# Side-chain swaps in a nanobody against Mycoplasma Prp

The target is the ribosomal processing cysteine protease Prp from Mycoplasma.

Target sequence: MIKIEFSKDSLLVSGHANFAPKGQDIVCAAVSALVTGSAEIWKDLPSVKISIKENSYSFHFLEKDDKLAWELKFLLSHLKIIASNYPRCVKFIWEG

Starting nanobody, numbered sequentially along the chain: EVQLVESGGGLVQAGGSLRLSCVASGILIGNDILAWYRQPPGNERDWVATIFGGDINYADSVKGRFTVSRDNAKNTLYLQMNSLEPEDTATYYCWDFIRRIWGQGTLVTVSS

Backbone model:
Amino acid sequence: MIKIEFSKDSLLVSGHANFAPKGQDIVCAAVSALVTGSAEIWKDLPSVKISIKENSYSFHFLEKDDKLAWELKFLLSHLKIIASNYPRCVKFIWEG
Amino acid sequence: EVQLVESGGGLVQAGGSLRLSCVASGILIGNDILAWYRQPPGNERDWVATIFGGDINYADSVKGRFTVSRDNAKNTLYLQMNSLEPEDTATYYCWDFIRRIWGQGTLVTVSS
Repeated sequence: MIKIEFSKDSLLVSGHANFAPKGQDIVCAAVSALVTGSAEIWKDLPSVKISIKENSYSFHFLEKDDKLAWELKFLLSHLKIIASNYPRCVKFIWEG
Repeated sequence: EVQLVESGGGLVQAGGSLRLSCVASGILIGNDILAWYRQPPGNERDWVATIFGGDINYADSVKGRFTVSRDNAKNTLYLQMNSLEPEDTATYYCWDFIRRIWGQGTLVTVSS
């Protein structure tokens, strides 16, 4: 299962969808595309600290301007939609 | 200029109810991520609830007792607080995710 946890100014995405065998997992691919794409777009922003570990991405938003706030809402909206469509594979957790 | 103004706070007995309002101006709140926070006396602000699209998430401490709703025609976010406990005593704040602005707060005091 993929866990998407948003808390305060932190986004943590961890785990595996286990929707299908490796290389055929469209759910894992959809989440990965959003997360790795966002990491690449934000990599040079001093206001976002990105940590990549064995099977997790964490984002810490130190400051947000309007543009970053809209980009983050966009990312969270899409992650929420995937979790809603594949609730056995992806869980979206909003903790404040 | 964007502003959030909370109202509806007051003194209430334990077990009672209050409804808080957060009126927005300078923005339309329809699709925004909006939240309620509270700050107990002498403590940090704690998350209470967030509305994000059609979904509402609550802190465990208020789940089942508090309800968030939104009236887009009045540009207003509501917090219905039921079964109030002395631990719910705090200044309650409305917060807008995109603009990153706080209201000025409304004080809720729950007496035993």

All structures and binding outcomes here are computed predictions, and none has been measured.

1. How should N31Q rank against the starting design in predicted binding? Above it. In the binder's CDR1, N31 makes a backbone hydrogen bond with target K73, whereas the longer Q31 only grazes target W70 and K73. Contact with target A69 also passes from binder I98 to F97. These changes do not readily explain the gain, but N31Q becomes the working design.

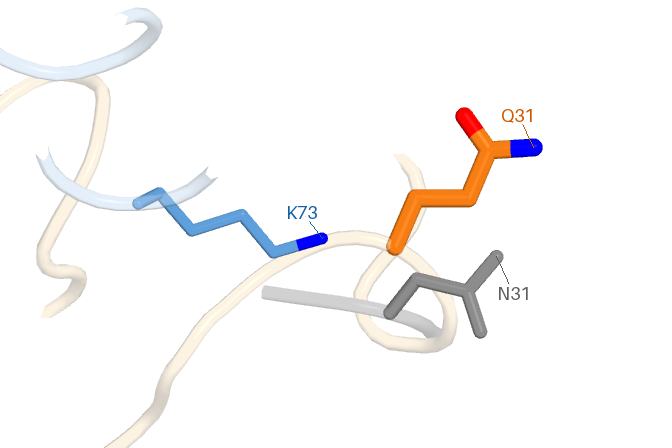
N31Q beside target K73, with the old side chain in gray, the new one in orange and target residues in blue. These views use one predicted model apiece and draw its polar contacts as dashes; a bond that most other predictions lack is treated as absent in the text.

2. Is predicted binding preserved with R99I? No, it is greatly reduced. R99, in the binder's CDR3, forms a salt bridge with D66 on a target helix. Isoleucine has no charge to offer that carboxylate, which may account for the loss, though the variant cannot be placed reliably on the target. The working design keeps R99.

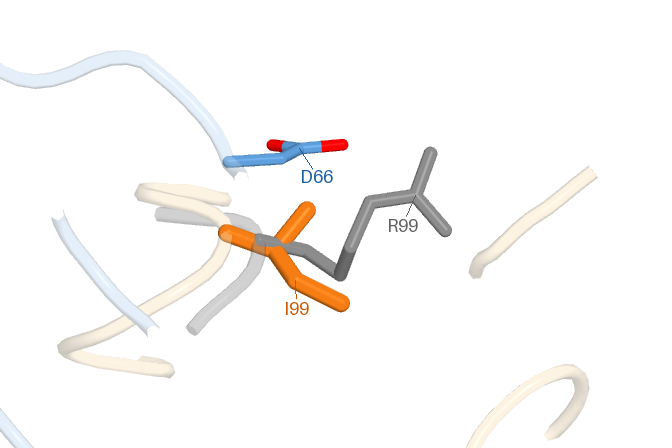
R99I near target D66, with the variant laid onto the earlier design's pose.

3. What does I98V do to predicted binding strength? It leaves it about the same. In CDR3, binder I98 rests against target W70 and K73, and the smaller valine retains both while taking over A69 from binder F97. Binder R99 loses its salt bridge, but binder D32 gains one with target K73, perhaps in compensation. With no clear gain, I98 stays.

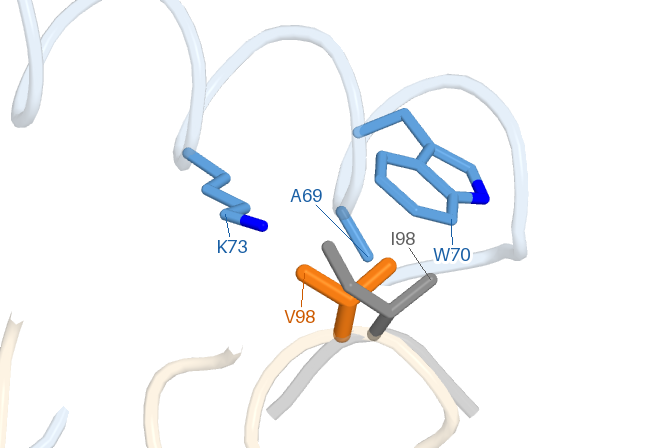
I98V with target A69, W70 and K73.

4. Where does T50S stand against the working design in predicted binding? Far below it. Threonine and serine at this CDR2 position both touch and hydrogen-bond to W94, on a target strand. Elsewhere, binder F97 loses contact with W94, and binder F52 loses a backbone hydrogen bond with target K80. Threonine's methyl group may help seat the surrounding residues, and the swap is dropped.

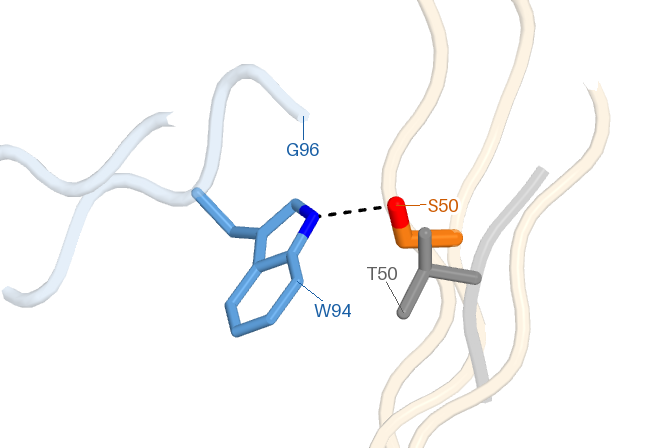
T50S with target W94 and G96.

5. Does predicted binding survive D55T? Yes, it is essentially preserved. Binder D55, in CDR2, lies against target K80 and forms a salt bridge with it. Threonine keeps the contact and supplies a hydrogen bond instead, suggesting that a neutral polar partner is enough for this lysine. The working design retains D55.

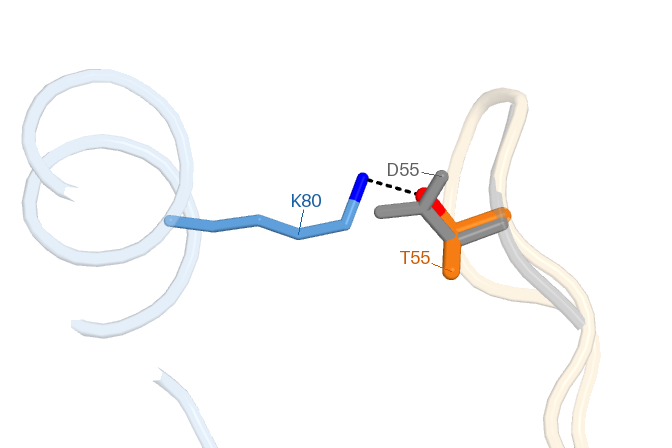
D55T beside target K80.

6. What is the impact of I98M on predicted binding strength? It falls sharply. Methionine touches target W70 and K73, as isoleucine does, and adds A69, while binder F97 loses A69 and binder F52 loses its backbone hydrogen bond with target K80. Since valine is tolerated, this helical surface may prefer a compact, branched side chain to a long, flexible one. I98 remains.

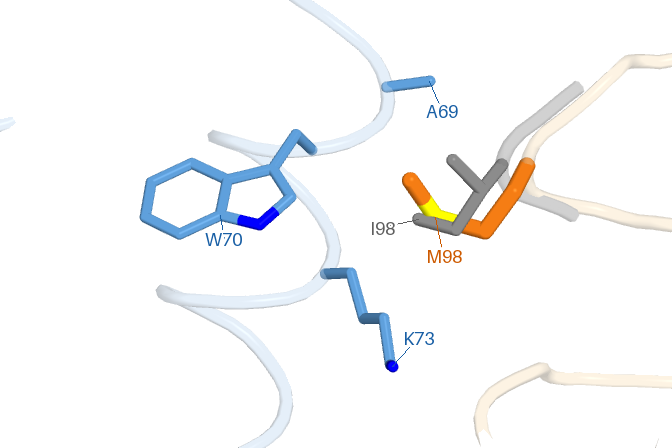
I98M with target A69, W70 and K73.

7. How does I33Y compare with the working design in predicted binding? It ranks far lower. Binder I33, in CDR1, sits against target K73 and W94, where an aliphatic group suits both the lysine's carbon chain and the indole ring. Tyrosine may be too bulky for that space, although the variant yields no dependable pose to confirm it. The swap is set aside.

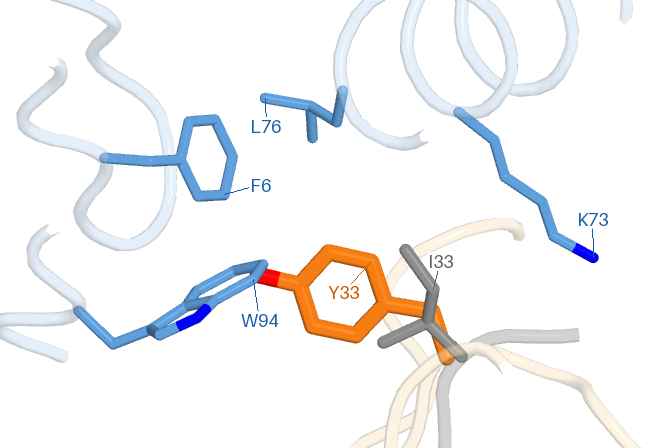
I33Y with target F6, K73, L76 and W94.

8. Is binding expected to hold up with F52I? No, it is much weaker. The ring of binder F52, in CDR2, spans L76, S77 and K80 on the target helix and W94 on the strand. Isoleucine is also hydrophobic, but probably cannot cover the same broad patch. Its placement is too uncertain to read contacts from, and F52 stays.

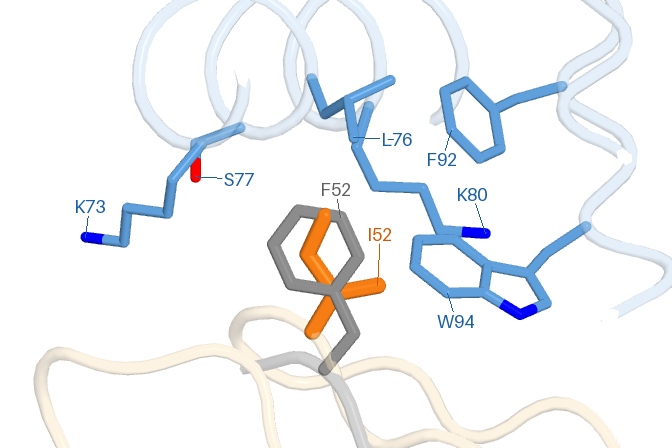
F52I with target L76, S77, K80 and W94.

9. What effect does F52W have on predicted binding strength? It decreases it. Tryptophan keeps all of phenylalanine's contacts and reaches target F92, while binder D32 gains a salt bridge with target K73. Those additions do not explain a decline, but the larger ring may fit less comfortably. Touching more of the target need not mean a better design, and the swap is not kept.

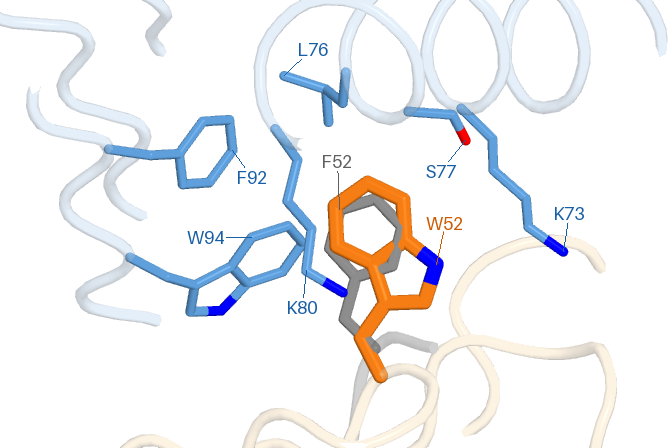
F52W with target L76, S77, K80, F92 and W94.

10. How should F52Y rank against the working design in predicted binding? Far below it. Tyrosine adds only a hydroxyl to the ring that meets target L76 and W94, yet the modelled complex becomes unreliable. That polar tip might crowd the site or lack a partner. Together with isoleucine and tryptophan, this suggests a close match to phenylalanine's size and shape, so F52 remains.

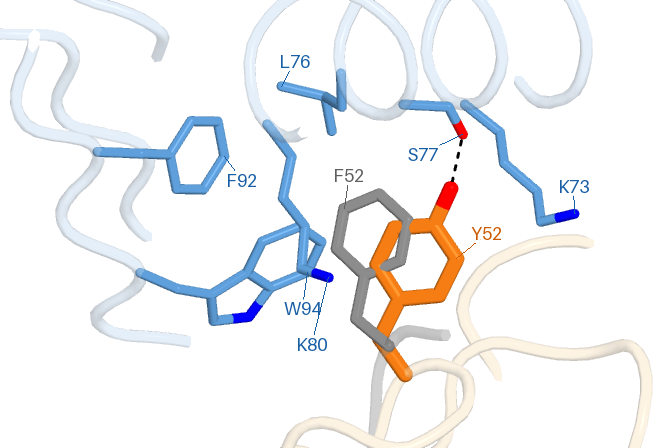
F52Y with target L76, S77, K80 and W94.

11. Is predicted binding maintained with R100N? No, it is reduced. Binder R100, in CDR3, lies along target K64 and D65, hydrogen-bonds to the K64 backbone and forms a salt bridge with D66. The short, neutral asparagine gives up all of this and merely brushes target K8. Both reach and charge seem useful at this acidic patch, and the arginine is retained.

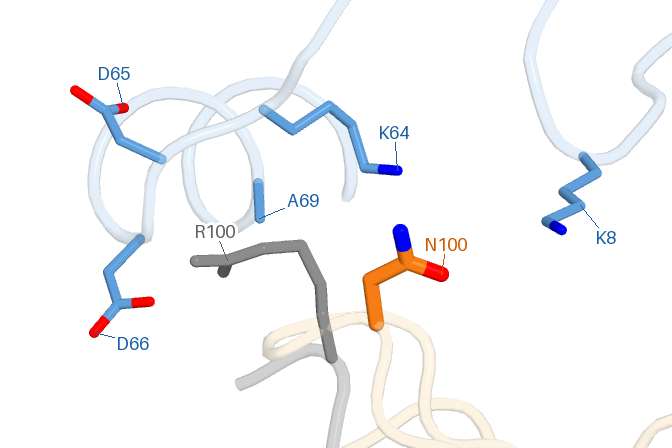
R100N with target K8, K64, D65 and D66.

12. How does N57Y affect predicted binding strength? It increases it. In the binder's CDR2, N57 contacts only target W94, whereas tyrosine lies against both W94 and F92. An aromatic ring plausibly covers these aromatic strand residues better than a small amide can. The swap is carried forward, making N31Q+N57Y the working design.

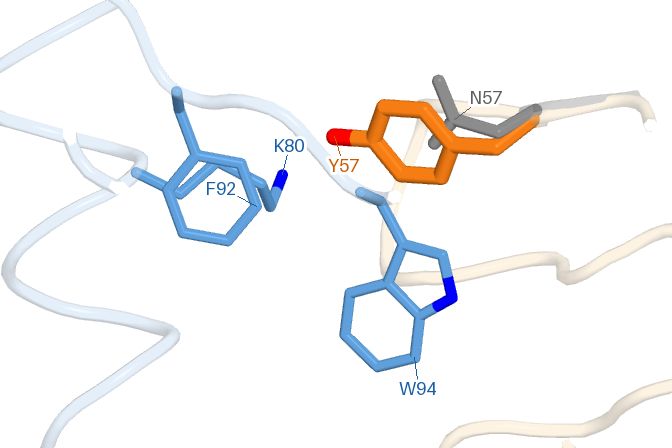
N57Y with target F92 and W94.

13. Where does F97R fall relative to the working design in predicted binding? Far beneath it. Binder F97, in CDR3, nestles among target F6, A69, L72, K73 and W94. Of these, arginine keeps only F6, instead forming a salt bridge with target D9 and a hydrogen bond to the K8 backbone. Binder R99 also loses its bridge to target D66, and binder R100 its hydrogen bond to K64. The new polar contacts appear to be a poor trade for filling a largely hydrophobic pocket, so F97 stays.

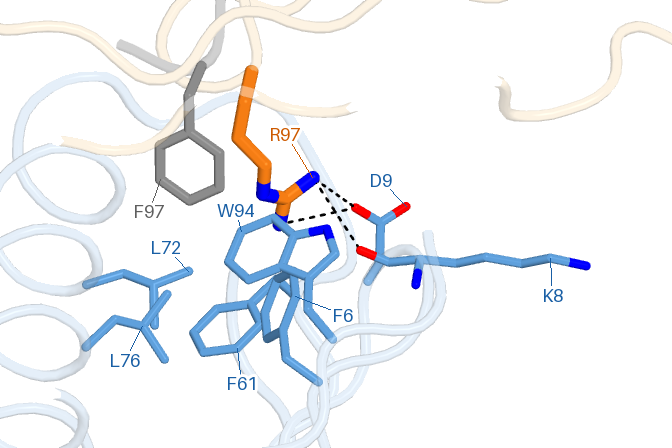
F97R with target F6, K8, D9, L72 and W94.

14. Is predicted binding preserved with T50P? No, it drops steeply. Proline still touches target W94 but cannot make threonine's hydrogen bond, and binder framework residue W47 loses its own contact with W94. Proline may also strain the backbone. Since serine keeps the hydrogen bond and still fares badly, the site seems to need threonine's shape as well as its hydroxyl. T50 is kept.

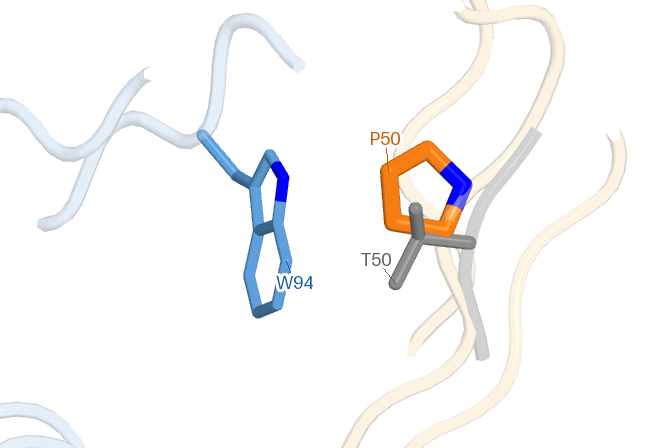
T50P beside target W94.

15. What does R99I do to predicted binding strength now that the binder carries Y57? It decreases it, though less severely than in trial 2. The salt bridge with target D66 gives way to a glancing contact from isoleucine. Y57 may cushion the loss, but both trials point to a preference for positive charge here, and R99 stays.

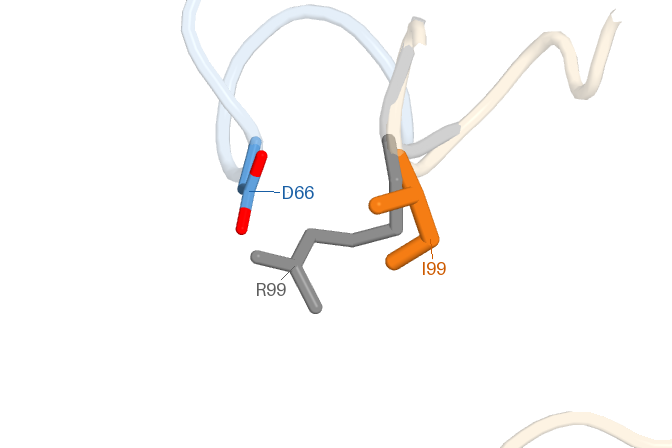
R99I beside target D66.

16. How should Y57D rank against the working design in predicted binding? Below it. Aspartate touches target W94 but loses F92, returning to the contact that asparagine had. A small, charged group is probably a poor partner for these rings, which supports the idea that tyrosine helps by covering both. The working design keeps Y57.

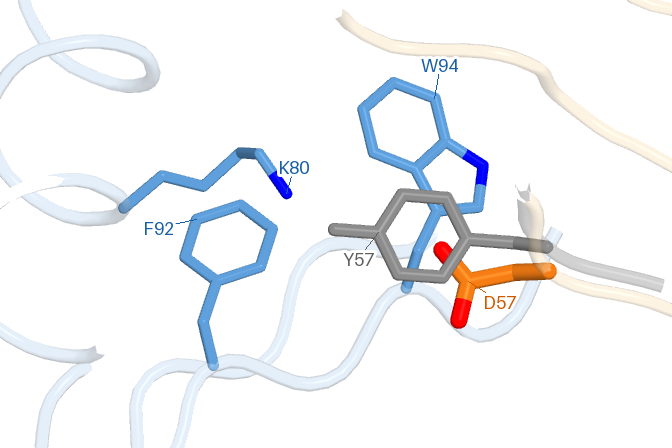
Y57D with target K80, F92 and W94.

The best design overall is N31Q+N57Y, which has a confidently modelled interface and is predicted to bind far better than the starting nanobody.

Final sequence: EVQLVESGGGLVQAGGSLRLSCVASGILIGQDILAWYRQPPGNERDWVATIFGGDIYYADSVKGRFTVSRDNAKNTLYLQMNSLEPEDTATYYCWDFIRRIWGQGTLVTVSS

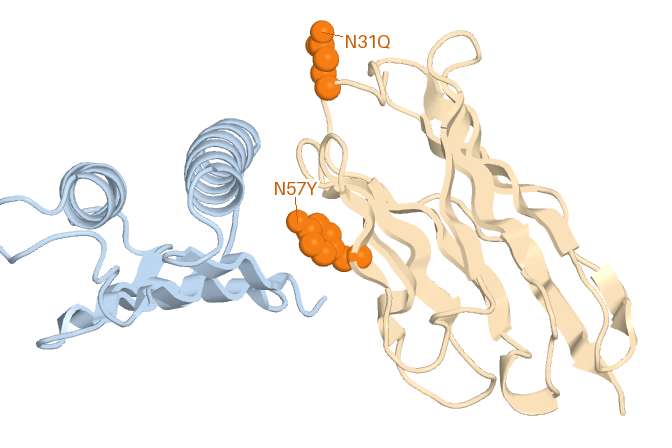
The whole final complex, with the target in pale blue, the binder in pale orange and the side chains changed by N31Q+N57Y as orange spheres.

What, then, does this target want from a binder? The predictions favor close-fitting cover for its W94 and the neighboring helix. On the binder, that means phenylalanine at 52 and 97, isoleucine at 33, threonine at 50 and tyrosine at 57, where the ring also reaches target F92. Framework W47 contacts the same region but is untested. Binder position 98 suits a compact, branched side chain, either isoleucine or valine.

Around these, the predictions favor arginines at binder positions 99 and 100 facing target D66, and aspartate or threonine at 55 facing target K80. Glutamine is preferred to asparagine at binder position 31, for reasons the contacts leave open.

The changes they disfavor in the binder are a bulky ring at 33, serine or proline at 50, a long flexible chain at 98, arginine at 97, aspartate at 57 and loss of either CDR3 arginine. At 52, even phenylalanine's closest relatives are predicted to weaken binding.